The target is PTS sugar transporter subunit IIA from Bacillota, possibly represented here by a single domain.

Target sequence: MFGFLKKITESKIYAPVKGVCLPLSEVNDRVFSSKMMGEGVAFRFDGDEIFAPCSGEVIMIASTKHALGIRAENGTEVLLHIGLETVNLQGQGFEVLVQAHDKVKAHQPIVRINRKLMDDQKIDLILPMVITNTSDYEIKKYGEAQAVTCDSVVMETLKR

Starting nanobody (VHH) binder, numbered sequentially along the chain: QVQLVESGGGSVQAGGSLRLSCAASGSTGYIKVEGWYRQAPGKQRELVAAILYKFFERYADFVKGRFTISRDNAKNTVYLQMNSLKPEDTAVYYCKATLISDDDPDERYDYWGQGTQVTVSS

Co-folded model of the target and the binder:
């Protein structure tokens, strides 16, 4: 019983892509680089699949499919934003594999992108990943400036 | 080209509630982020709450669950519901919107309202 309460209060947040983990300061978008939407990390990656960074529930999918919110089992709310200014694609180049309110497992594929379309339009495909309810959690970050896979833990959250 | 008009400010006693509104009009384009900021006399303007892409909510730590940001997409209006108000919340509250041009997705436009006074008496 007692170990159950401790595990409910903690969550591991994995890299959603294979690539390089970067500090938010390297995101060319002040909404993320200033941490206006929360604390987190970003990624550069070469693949075309994006994976759930934690087990939990999909709480929101942008109508233009370029951003998703997932609530981890300890209540941490994770925002994934795919590329910069990708709202302007109006859903083109995004295949969302889940729906709002779906339960997901860490490492599950959640979005496929049309990388050729993105490259042809010179989209900056950096992927900010931020915790939007930071006041409720202590956050530890790992792996900045390092190569990551979807098995790499990049953040841990502890409910206060 | 875009006008933001705040309303709903006023005076209340500590423990009271107010609901601020920010109506956007004009050539609104794509809305990236909308937010509420506040500025007390002699202090710097500080973020209170924000919504990214009409979905993802963010609150300053001092809010501690007392305020709620929301929007009515049909009216293109953002709200700040403020509950359990304290004298420390006394400030001018400003609405801000960051928009992206339809024609040039790299263009970003920041717009501010003129502010609405909130006064909380003990």
């Amino acid at each position: 019983m007692f170990g159950f309460l401790k595990k409910i209060t903690e969550s591991k947040i994995y890299a959603p892509v294979k690539g390089v983990c970067l500090p938010l300061s390297e995101v060319n978008d002040r909404v993320f680089s200033s941490k206006m939407m929360g604390e987190g990390v970003a990624f550069r990656f070469d693949g075309d699949e994006i994976f759930a960074p934690c087990s939990g529930e999909v709480i929101m999918i942008a109508s233009t499919k370029h951003a998703l919110g997932i609530r981890a089992e300890n209540g941490t709310e994770v925002l994934l934003h795919i590329g910069l200014e990708t709202v302007n694609l109006q859903g083109q180049g995004f295949e969302v594999l889940v729906q709002a309110h779906d339960k997901v497992k860490a490492h599950q594929p959640i979005v496929r992108i049309n990388r050729k379309l993105m490259d042809d339009q010179k989209i900056d495909l950096i992927l900010p990943m931020v915790i939007t309810n930071t006041s409720d959690y202590e956050i530890k970050k790992y792996g900045e400036a390092q190569a990551v896979t979807c098995d790499s833990v990049v953040m841990e959250t502890l409910k206060r | 080209q875009v006008q933001l008009v705040e309303s709903g400010g006023g005076s209340v006693q500590a423990g009271g509630s107010l609901r601020l509104s920010c109506a956007a009009s004009g050539s609104t384009g794509y809305i990236k982020v909308e937010g509420w900021y506040r500025q007390a006399p002699g202090k710097q303007r500080e973020l209170v709450a924000a919504i990214l892409y009409k979905f993802f909510e963010r609150y300053a730590d001092f809010v501690k669950g007392r305020f709620t940001i929301s929007r009515d997409n049909a009216k293109n209006t953002v709200y700040l519901q403020m509950n359990s108000l304290k004298p420390e919340d006394t400030a001018v509250y400003y609405c801000k919107a960051t928009l992206i041009s339809d024609d040039d997705p790299d263009e970003r436009y920041d717009y501010w309202g003129q502010g609405t006074q909130v006064t909380v008496s003990s």

Every structure and every effect on binding described here comes from computation, not from experiment.

## Mutant 1: position 52

If p.Leu52Gly is made, the binder is predicted to bind the target far worse. In the starting design, Leu52 of CDR2 rests against target Phe32 and Met37, a nonpolar surface well suited to leucine. With glycine, no reliable binding arrangement emerges, so the new contacts cannot be described. Removing the side chain probably leaves a hydrophobic gap and may also loosen CDR2. The starting design remains the current lead.

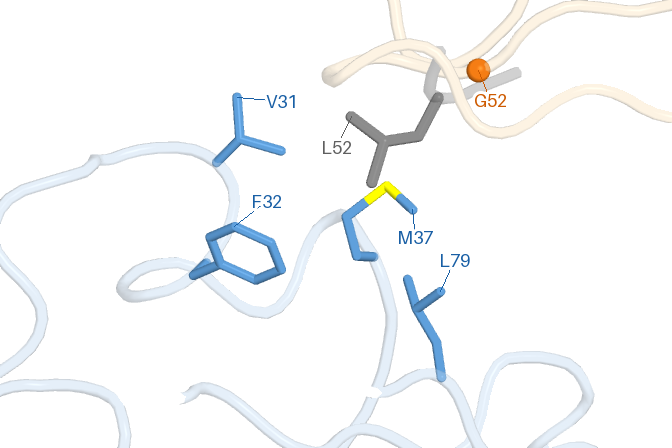
The p.Leu52Gly site with target Val31, Phe32, Met37 and Leu79; close-ups show the old side chain in gray, the new one in orange and target residues in blue. The close-ups each come from a single predicted structure, whose polar contacts are dashed; the discussion ignores those that don't recur across predictions.

## Mutant 2: position 108

If p.Arg108Asn is introduced, the computed verdict for binding is improvement. Arg108 in CDR3 grazes target Asn28, Asp29, Arg30 and Glu85, whereas the shorter, neutral asparagine retains only a light touch on Glu85. Meanwhile, binder Asp110 gains a salt bridge to target Arg30. A plausible reading is that removing a bulky positive side chain from beside the target's arginine frees it to pair with the aspartate. This mutant becomes the current lead.

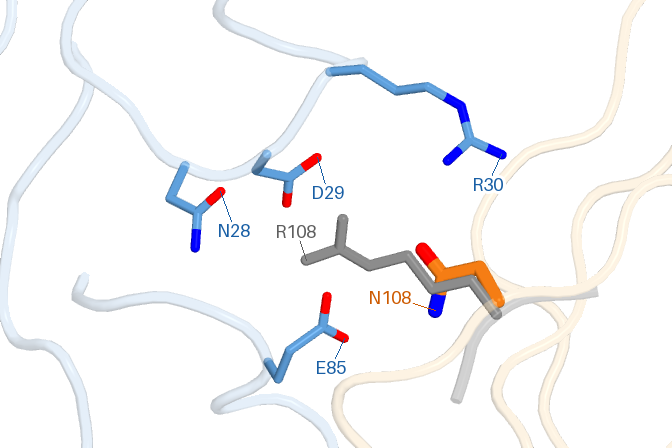
The p.Arg108Asn site with target Asn28, Asp29, Arg30 and Glu85.

## Mutant 3: positions 54 and 57

With p.Lys54Glu/p.Glu57Thr, the predicted affinity of the binder for the target rises. Both positions lie in CDR2. Residue 54 has no persistent contact with the target as either lysine or glutamate, and residue 57 skims target Met37 and Thr132 both before and after. The contacts therefore do not explain the gain. The pair redistributes charge along the loop and places a smaller, neutral group near a methionine, but neither replacement can be credited individually. Both are carried forward in the current lead.

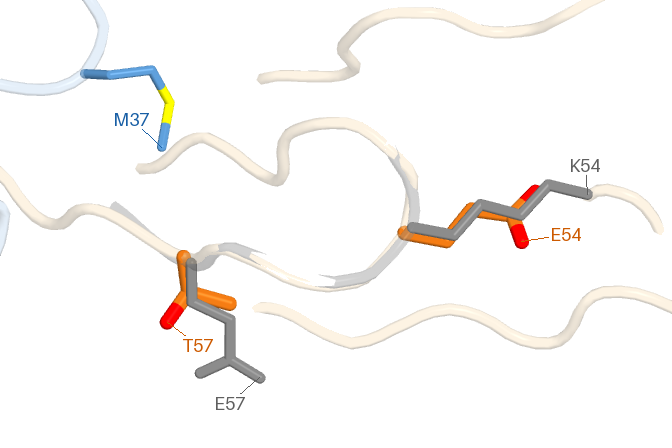
The p.Lys54Glu/p.Glu57Thr sites with target Met37.

## Mutant 4: position 30

If p.Tyr30Arg is made, the binder is expected to bind the target worse. Tyr30 in CDR1 brushes target Gln90, while the arginine finds no lasting partner. Nearby, binder Lys32 loses its packing against target Val31. The aromatic ring may help to hold CDR1 in shape, a role that a flexible, charged side chain would fill less well. The current lead keeps tyrosine.

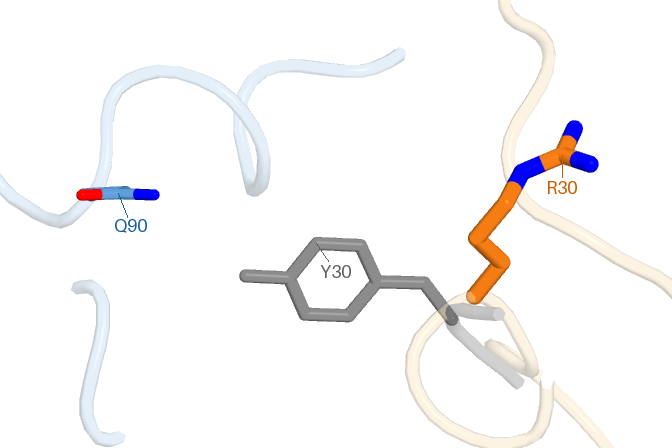
The p.Tyr30Arg site with target Gln90.

## Mutant 5: positions 30 and 102

If p.Tyr30Arg/p.Asp102Glu is introduced, the predicted verdict is severe impairment of binding. The slight contact between binder residue 30 and target Gln90 again disappears. Residue 102, in CDR3, keeps its negative charge and engages the target in neither form. The decline exceeds that for p.Tyr30Arg alone, for reasons the contacts do not reveal. Neither replacement is kept.

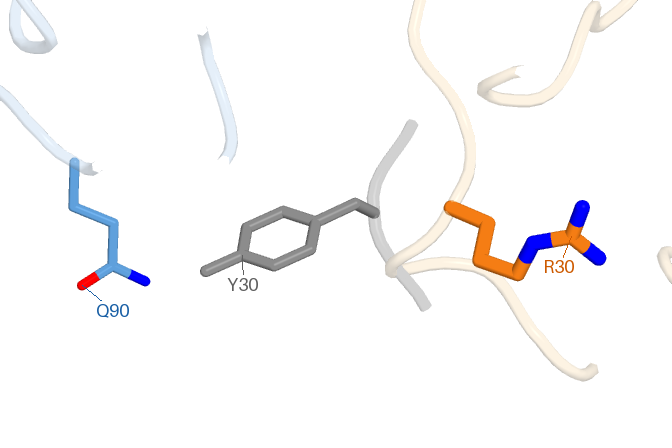
The p.Tyr30Arg site in the double mutant, with target Gln90.

## Mutant 6: position 34

With p.Glu34Met, the modelled affinity stays roughly where it was. This CDR1 replacement exchanges a charged side chain for a nonpolar one, but neither settles against the target. Elsewhere, binder Glu54 gains a hydrogen bond to target Ser63, without an evident overall benefit. An exposed hydrogen bond often adds little, because it replaces similar bonds to water. The current lead is unchanged.

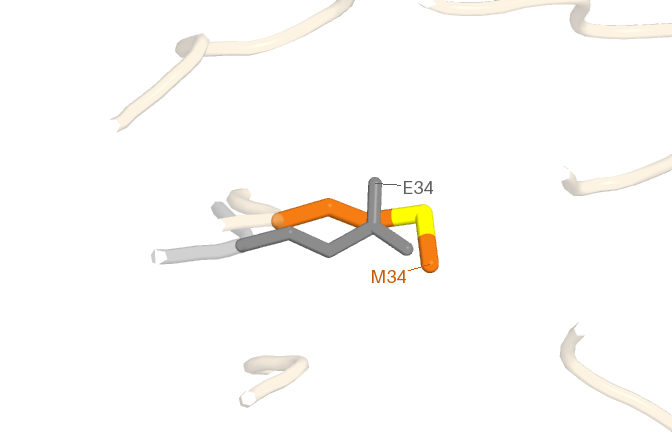
The p.Glu34Met site, with no target residue near enough to be drawn.

## Mutant 7: position 35

If p.Gly35Asn is made, the binder is predicted to bind the target better. Gly35 in CDR1 offers the target no sustained contact, whereas asparagine reaches target Met36. That loop residue is already met by binder Val33 and framework Leu47, so the added side chain probably encloses it more completely. Although polar, asparagine is compact and can lie against a methionine. Binder Lys32 gives up its packing against target Val31, evidently at a tolerable cost. This mutant becomes the current lead.

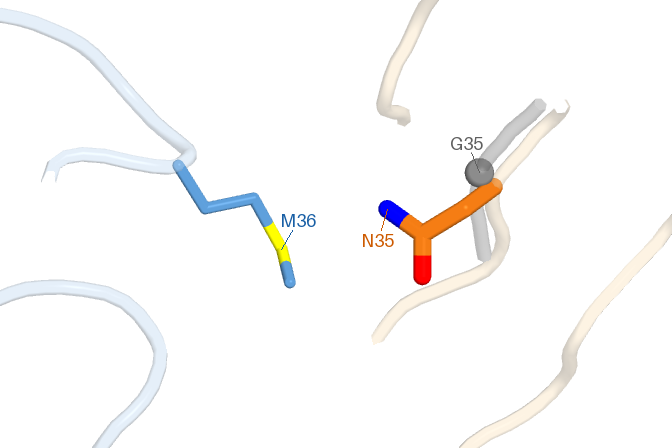
The p.Gly35Asn site with target Met36.

## Mutant 8: positions 30 and 98

If p.Tyr30Arg/p.Thr98Val is introduced, the computed verdict for binding is impairment. In this background, neither tyrosine nor arginine at binder position 30 engages the target. In CDR3, Thr98 has no regular partner, and valine only glances off target Val31 and Met36. Two hydrophobic contacts of the current lead are lost: binder Ala50 with target Met36, and binder Leu52 with target Val31. Trading close packing for marginal contact may account for the decline, although this mutant cannot apportion it between the replacements. Both are discarded.

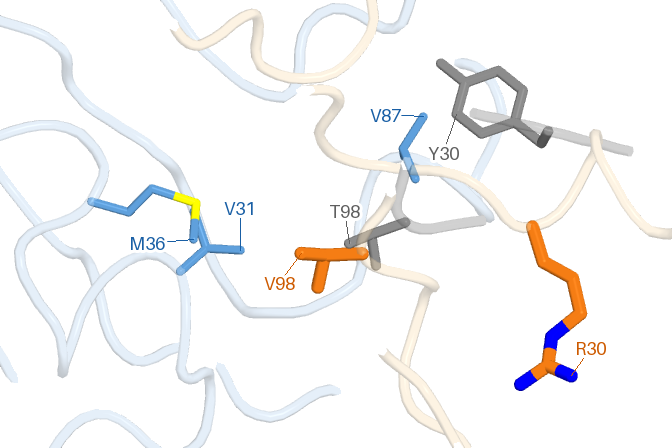
The p.Tyr30Arg/p.Thr98Val sites with target Val31, Met36 and Val87.

## Mutant 9: positions 33 and 100

With p.Val33Ala/p.Ile100Val, the predicted affinity falls sharply. Both replacements shorten a hydrophobic side chain. Val33 in CDR1 sits against target Met36, while alanine makes only faint contact with Met36 and Val31. Ile100 in CDR3 skims target Glu85, Val87 and Asn88, and valine reaches only Glu85. Binder Lys32 regains its packing against target Val31, but this does not compensate. Position 33 loses the firmer contact and is the likelier cause, though the pair alone cannot establish that. The current lead stands.

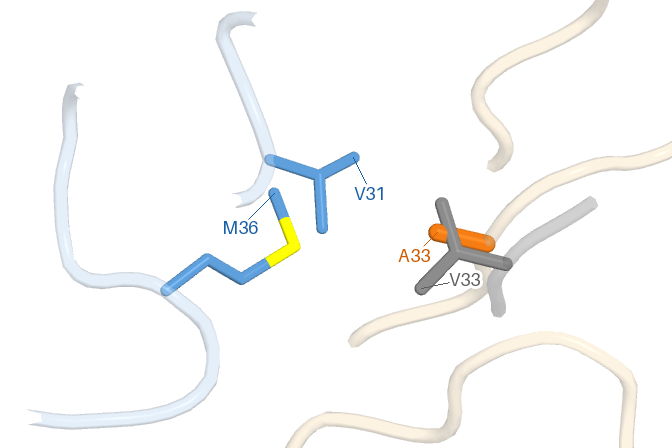
The p.Val33Ala site in the double mutant, with target Val31 and Met36.

## Mutant 10: position 102

If p.Asp102Glu is made, the binder is expected to bind the target about equally well. The replacement lengthens an acidic CDR3 side chain by one methylene group, and neither form holds a contact with the target. It is thus approximately neutral on the current lead. The large loss in mutant 5 may depend on the combination with p.Tyr30Arg or on that earlier background. Aspartate is retained.

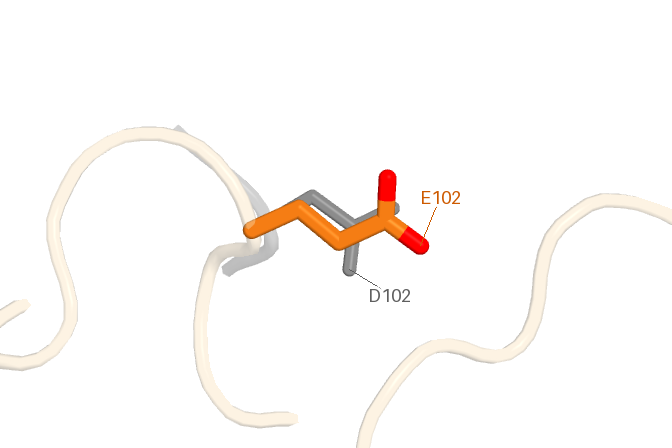
The p.Asp102Glu site, which has no target residue within drawing range.

## Mutant 11: position 33

If p.Val33Ala is introduced, the predicted verdict is a large impairment of binding. As in mutant 9, firm packing against target Met36 gives way to slight contact with Val31 and Met36, and binder Lys32 again settles against target Val31. This replacement alone therefore suffices for a loss of that order, while the effect of p.Ile100Val remains unresolved. Valine's branched side chain appears to form a wall beside the methionine that alanine is too small to supply. Val33 stays in the current lead.

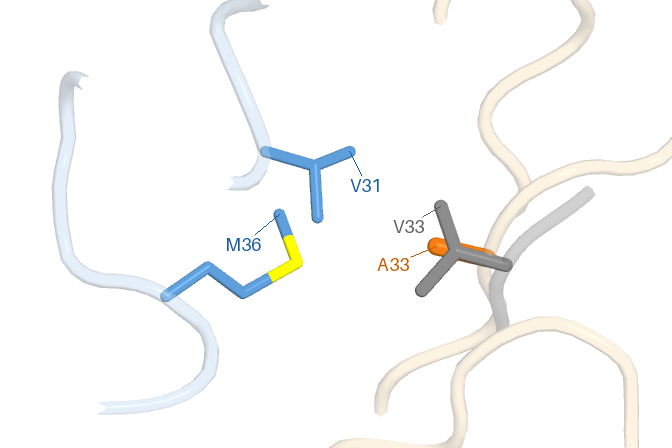
The p.Val33Ala site with target Val31 and Met36.

## Mutant 12: position 34

With p.Glu34Met, now made on the lead carrying Asn35, the computed affinity is essentially unchanged. As in mutant 6, neither glutamate nor methionine maintains contact with the target. Its neighbours Val33 and Asn35 both meet target Met36, so residue 34 probably points elsewhere, and extra hydrophobicity there has nothing on the target to cover. The replacement is not adopted.

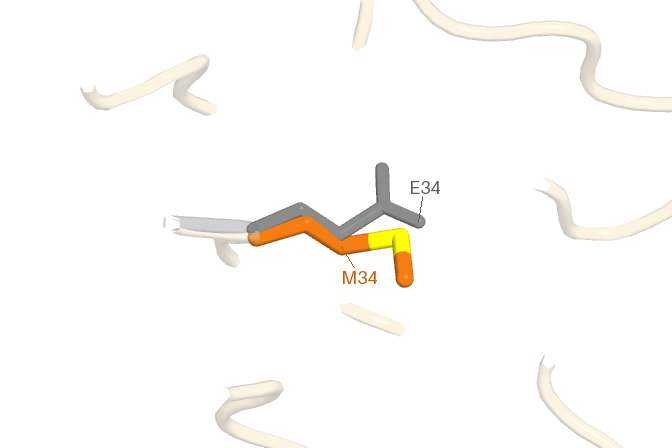
The p.Glu34Met site, with no target residue close enough to appear.

## Mutant 13: position 98

If p.Thr98Val is made, the binder is predicted to bind the target worse. Valine resembles threonine in shape but has a methyl group in place of the hydroxyl. Thr98 stays clear of the target, and valine merely grazes target Arg30. Binder Lys32 gains packing against target Val31, but binder Ala50 loses target Met36 and binder Leu52 loses target Val31. The same losses occurred in mutant 8, and this replacement alone reproduces them. The hydroxyl may support a binder conformation that seats CDR2 against the target. Threonine is kept.

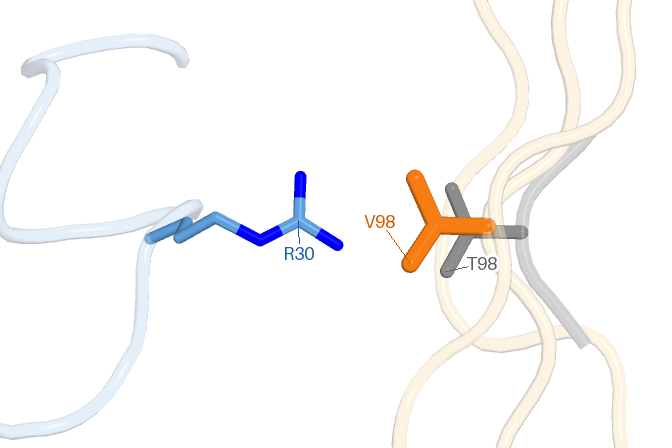
The p.Thr98Val site with target Arg30.

## Mutant 14: positions 55 and 58

If p.Phe55Pro/p.Arg58Lys is introduced, the modelled verdict for binding is severe impairment. In CDR2 of the current lead, Phe55 lies against target Met60. Binder Arg58 runs along target Met37 and Gly38 and hydrogen-bonds to Thr134 and the backbone of Met36. The mutant yields no trustworthy model of the complex. Proline removes the aromatic ring and constrains the backbone, while lysine preserves the charge but lacks arginine's broad, flat hydrogen-bonding group. Either change could be responsible, and neither is carried forward.

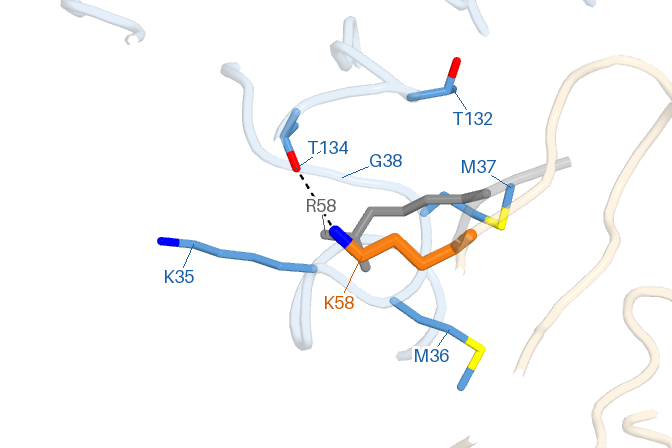
The p.Arg58Lys site in the double mutant, with target Lys35, Met36, Met37, Gly38, Thr132 and Thr134.

## Mutant 15: position 30

With p.Tyr30Arg, this time on the lead carrying Asn35, the predicted affinity falls. Neither side chain has a stable partner on the target, and the only contact change is that binder Ile100 gains packing against target Val87. The contacts do not explain the loss. Because the direction matches mutant 4 even though the tyrosine no longer reaches target Gln90, an indirect role in shaping CDR1 seems more likely than a direct one. Tyr30 is retained.

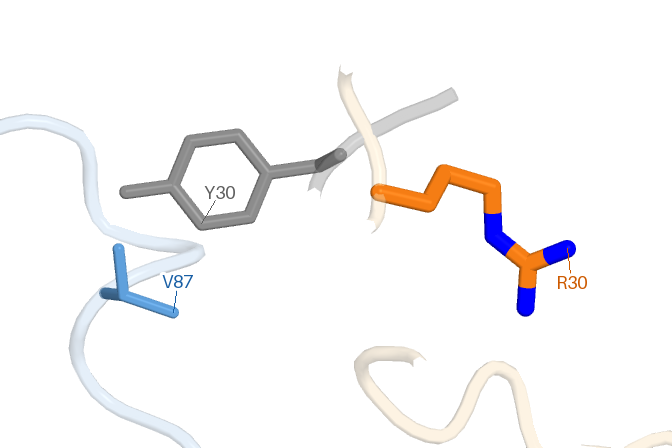
The p.Tyr30Arg site with target Val87.

## Mutant 16: position 56

If p.Phe56Ile is made, the binder is expected to bind the target far worse. Phe56 in CDR2 nestles among target Met60, Ala62, Ala67, Leu68 and Leu79, a hydrophobic patch formed mainly by strands. With isoleucine, the complex cannot be placed with confidence. Hydrophobicity alone thus seems insufficient, as the shorter, branched side chain probably cannot fill the space occupied by the flat ring. The current lead is unchanged.

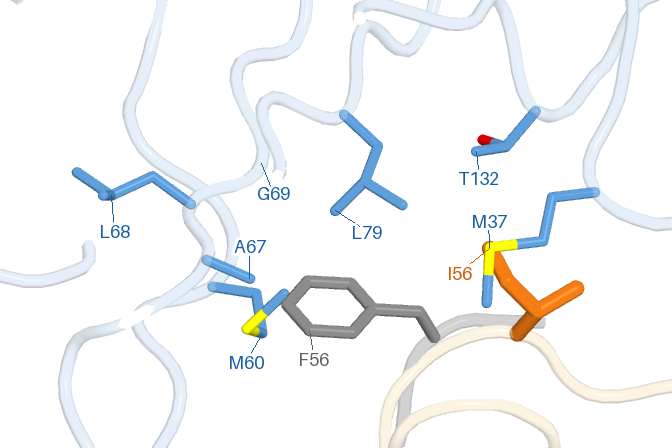
The p.Phe56Ile site with target Met37, Met60, Ala67, Leu68, Gly69, Leu79 and Thr132.

## Resulting design and target preferences

The best design overall is mutant 7, which carries p.Gly35Asn/p.Lys54Glu/p.Glu57Thr/p.Arg108Asn. It is predicted to bind far better than the starting nanobody, and its interface is modelled with moderate confidence.

Final sequence: QVQLVESGGGSVQAGGSLRLSCAASGSTGYIKVENWYRQAPGKQRELVAAILYEFFTRYADFVKGRFTISRDNAKNTVYLQMNSLKPEDTAVYYCKATLISDDDPDENYDYWGQGTQVTVSS

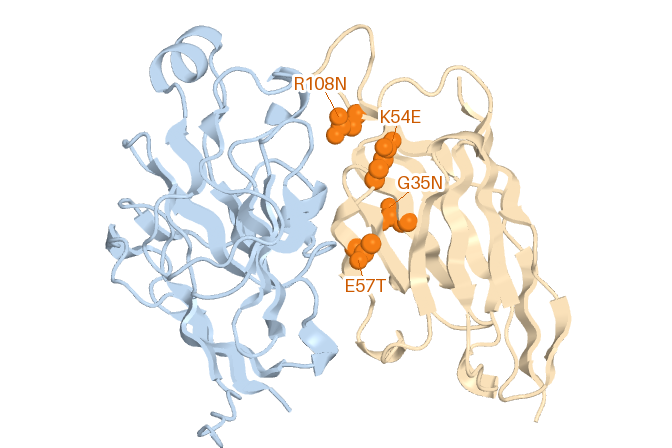
The whole final complex, with the target in pale blue, the binder in pale orange and side chains that differ from the start as orange spheres.

The predictions favor a hydrophobic core built largely from CDR2. Binder position 56 suits an aromatic ring on the patch around target Met60 and Leu79, and position 52 a substantial aliphatic side chain against target Val31 and Met37. Target Met36 is best enclosed, here by binder Val33, Asn35, Leu47 and Ala50. Binder Phe55 covers target Met60 and binder Arg58 hydrogen-bonds to the target's Met36 backbone and Thr134, though these were changed only together. Binder Tyr53, never varied, lies against target His66, His81 and Val87 and hydrogen-bonds to His81.

Around this core, the models favor complementary charges: binder Lys32 pairs with target Asp29 and Glu85, and binder Asp110 with target Arg30. Neutral asparagine is preferred to arginine at binder position 108. Binder Lys96 remains close to target Arg30, a possible repulsion that is untested.

The predictions argue against shrinking binder residues 33, 52 or 56, and against combining proline at 55 with lysine at 58. They also favor keeping Tyr30 and Thr98, although neither directly holds the target. The single replacements tried at positions 34 and 102 offer no predicted gain.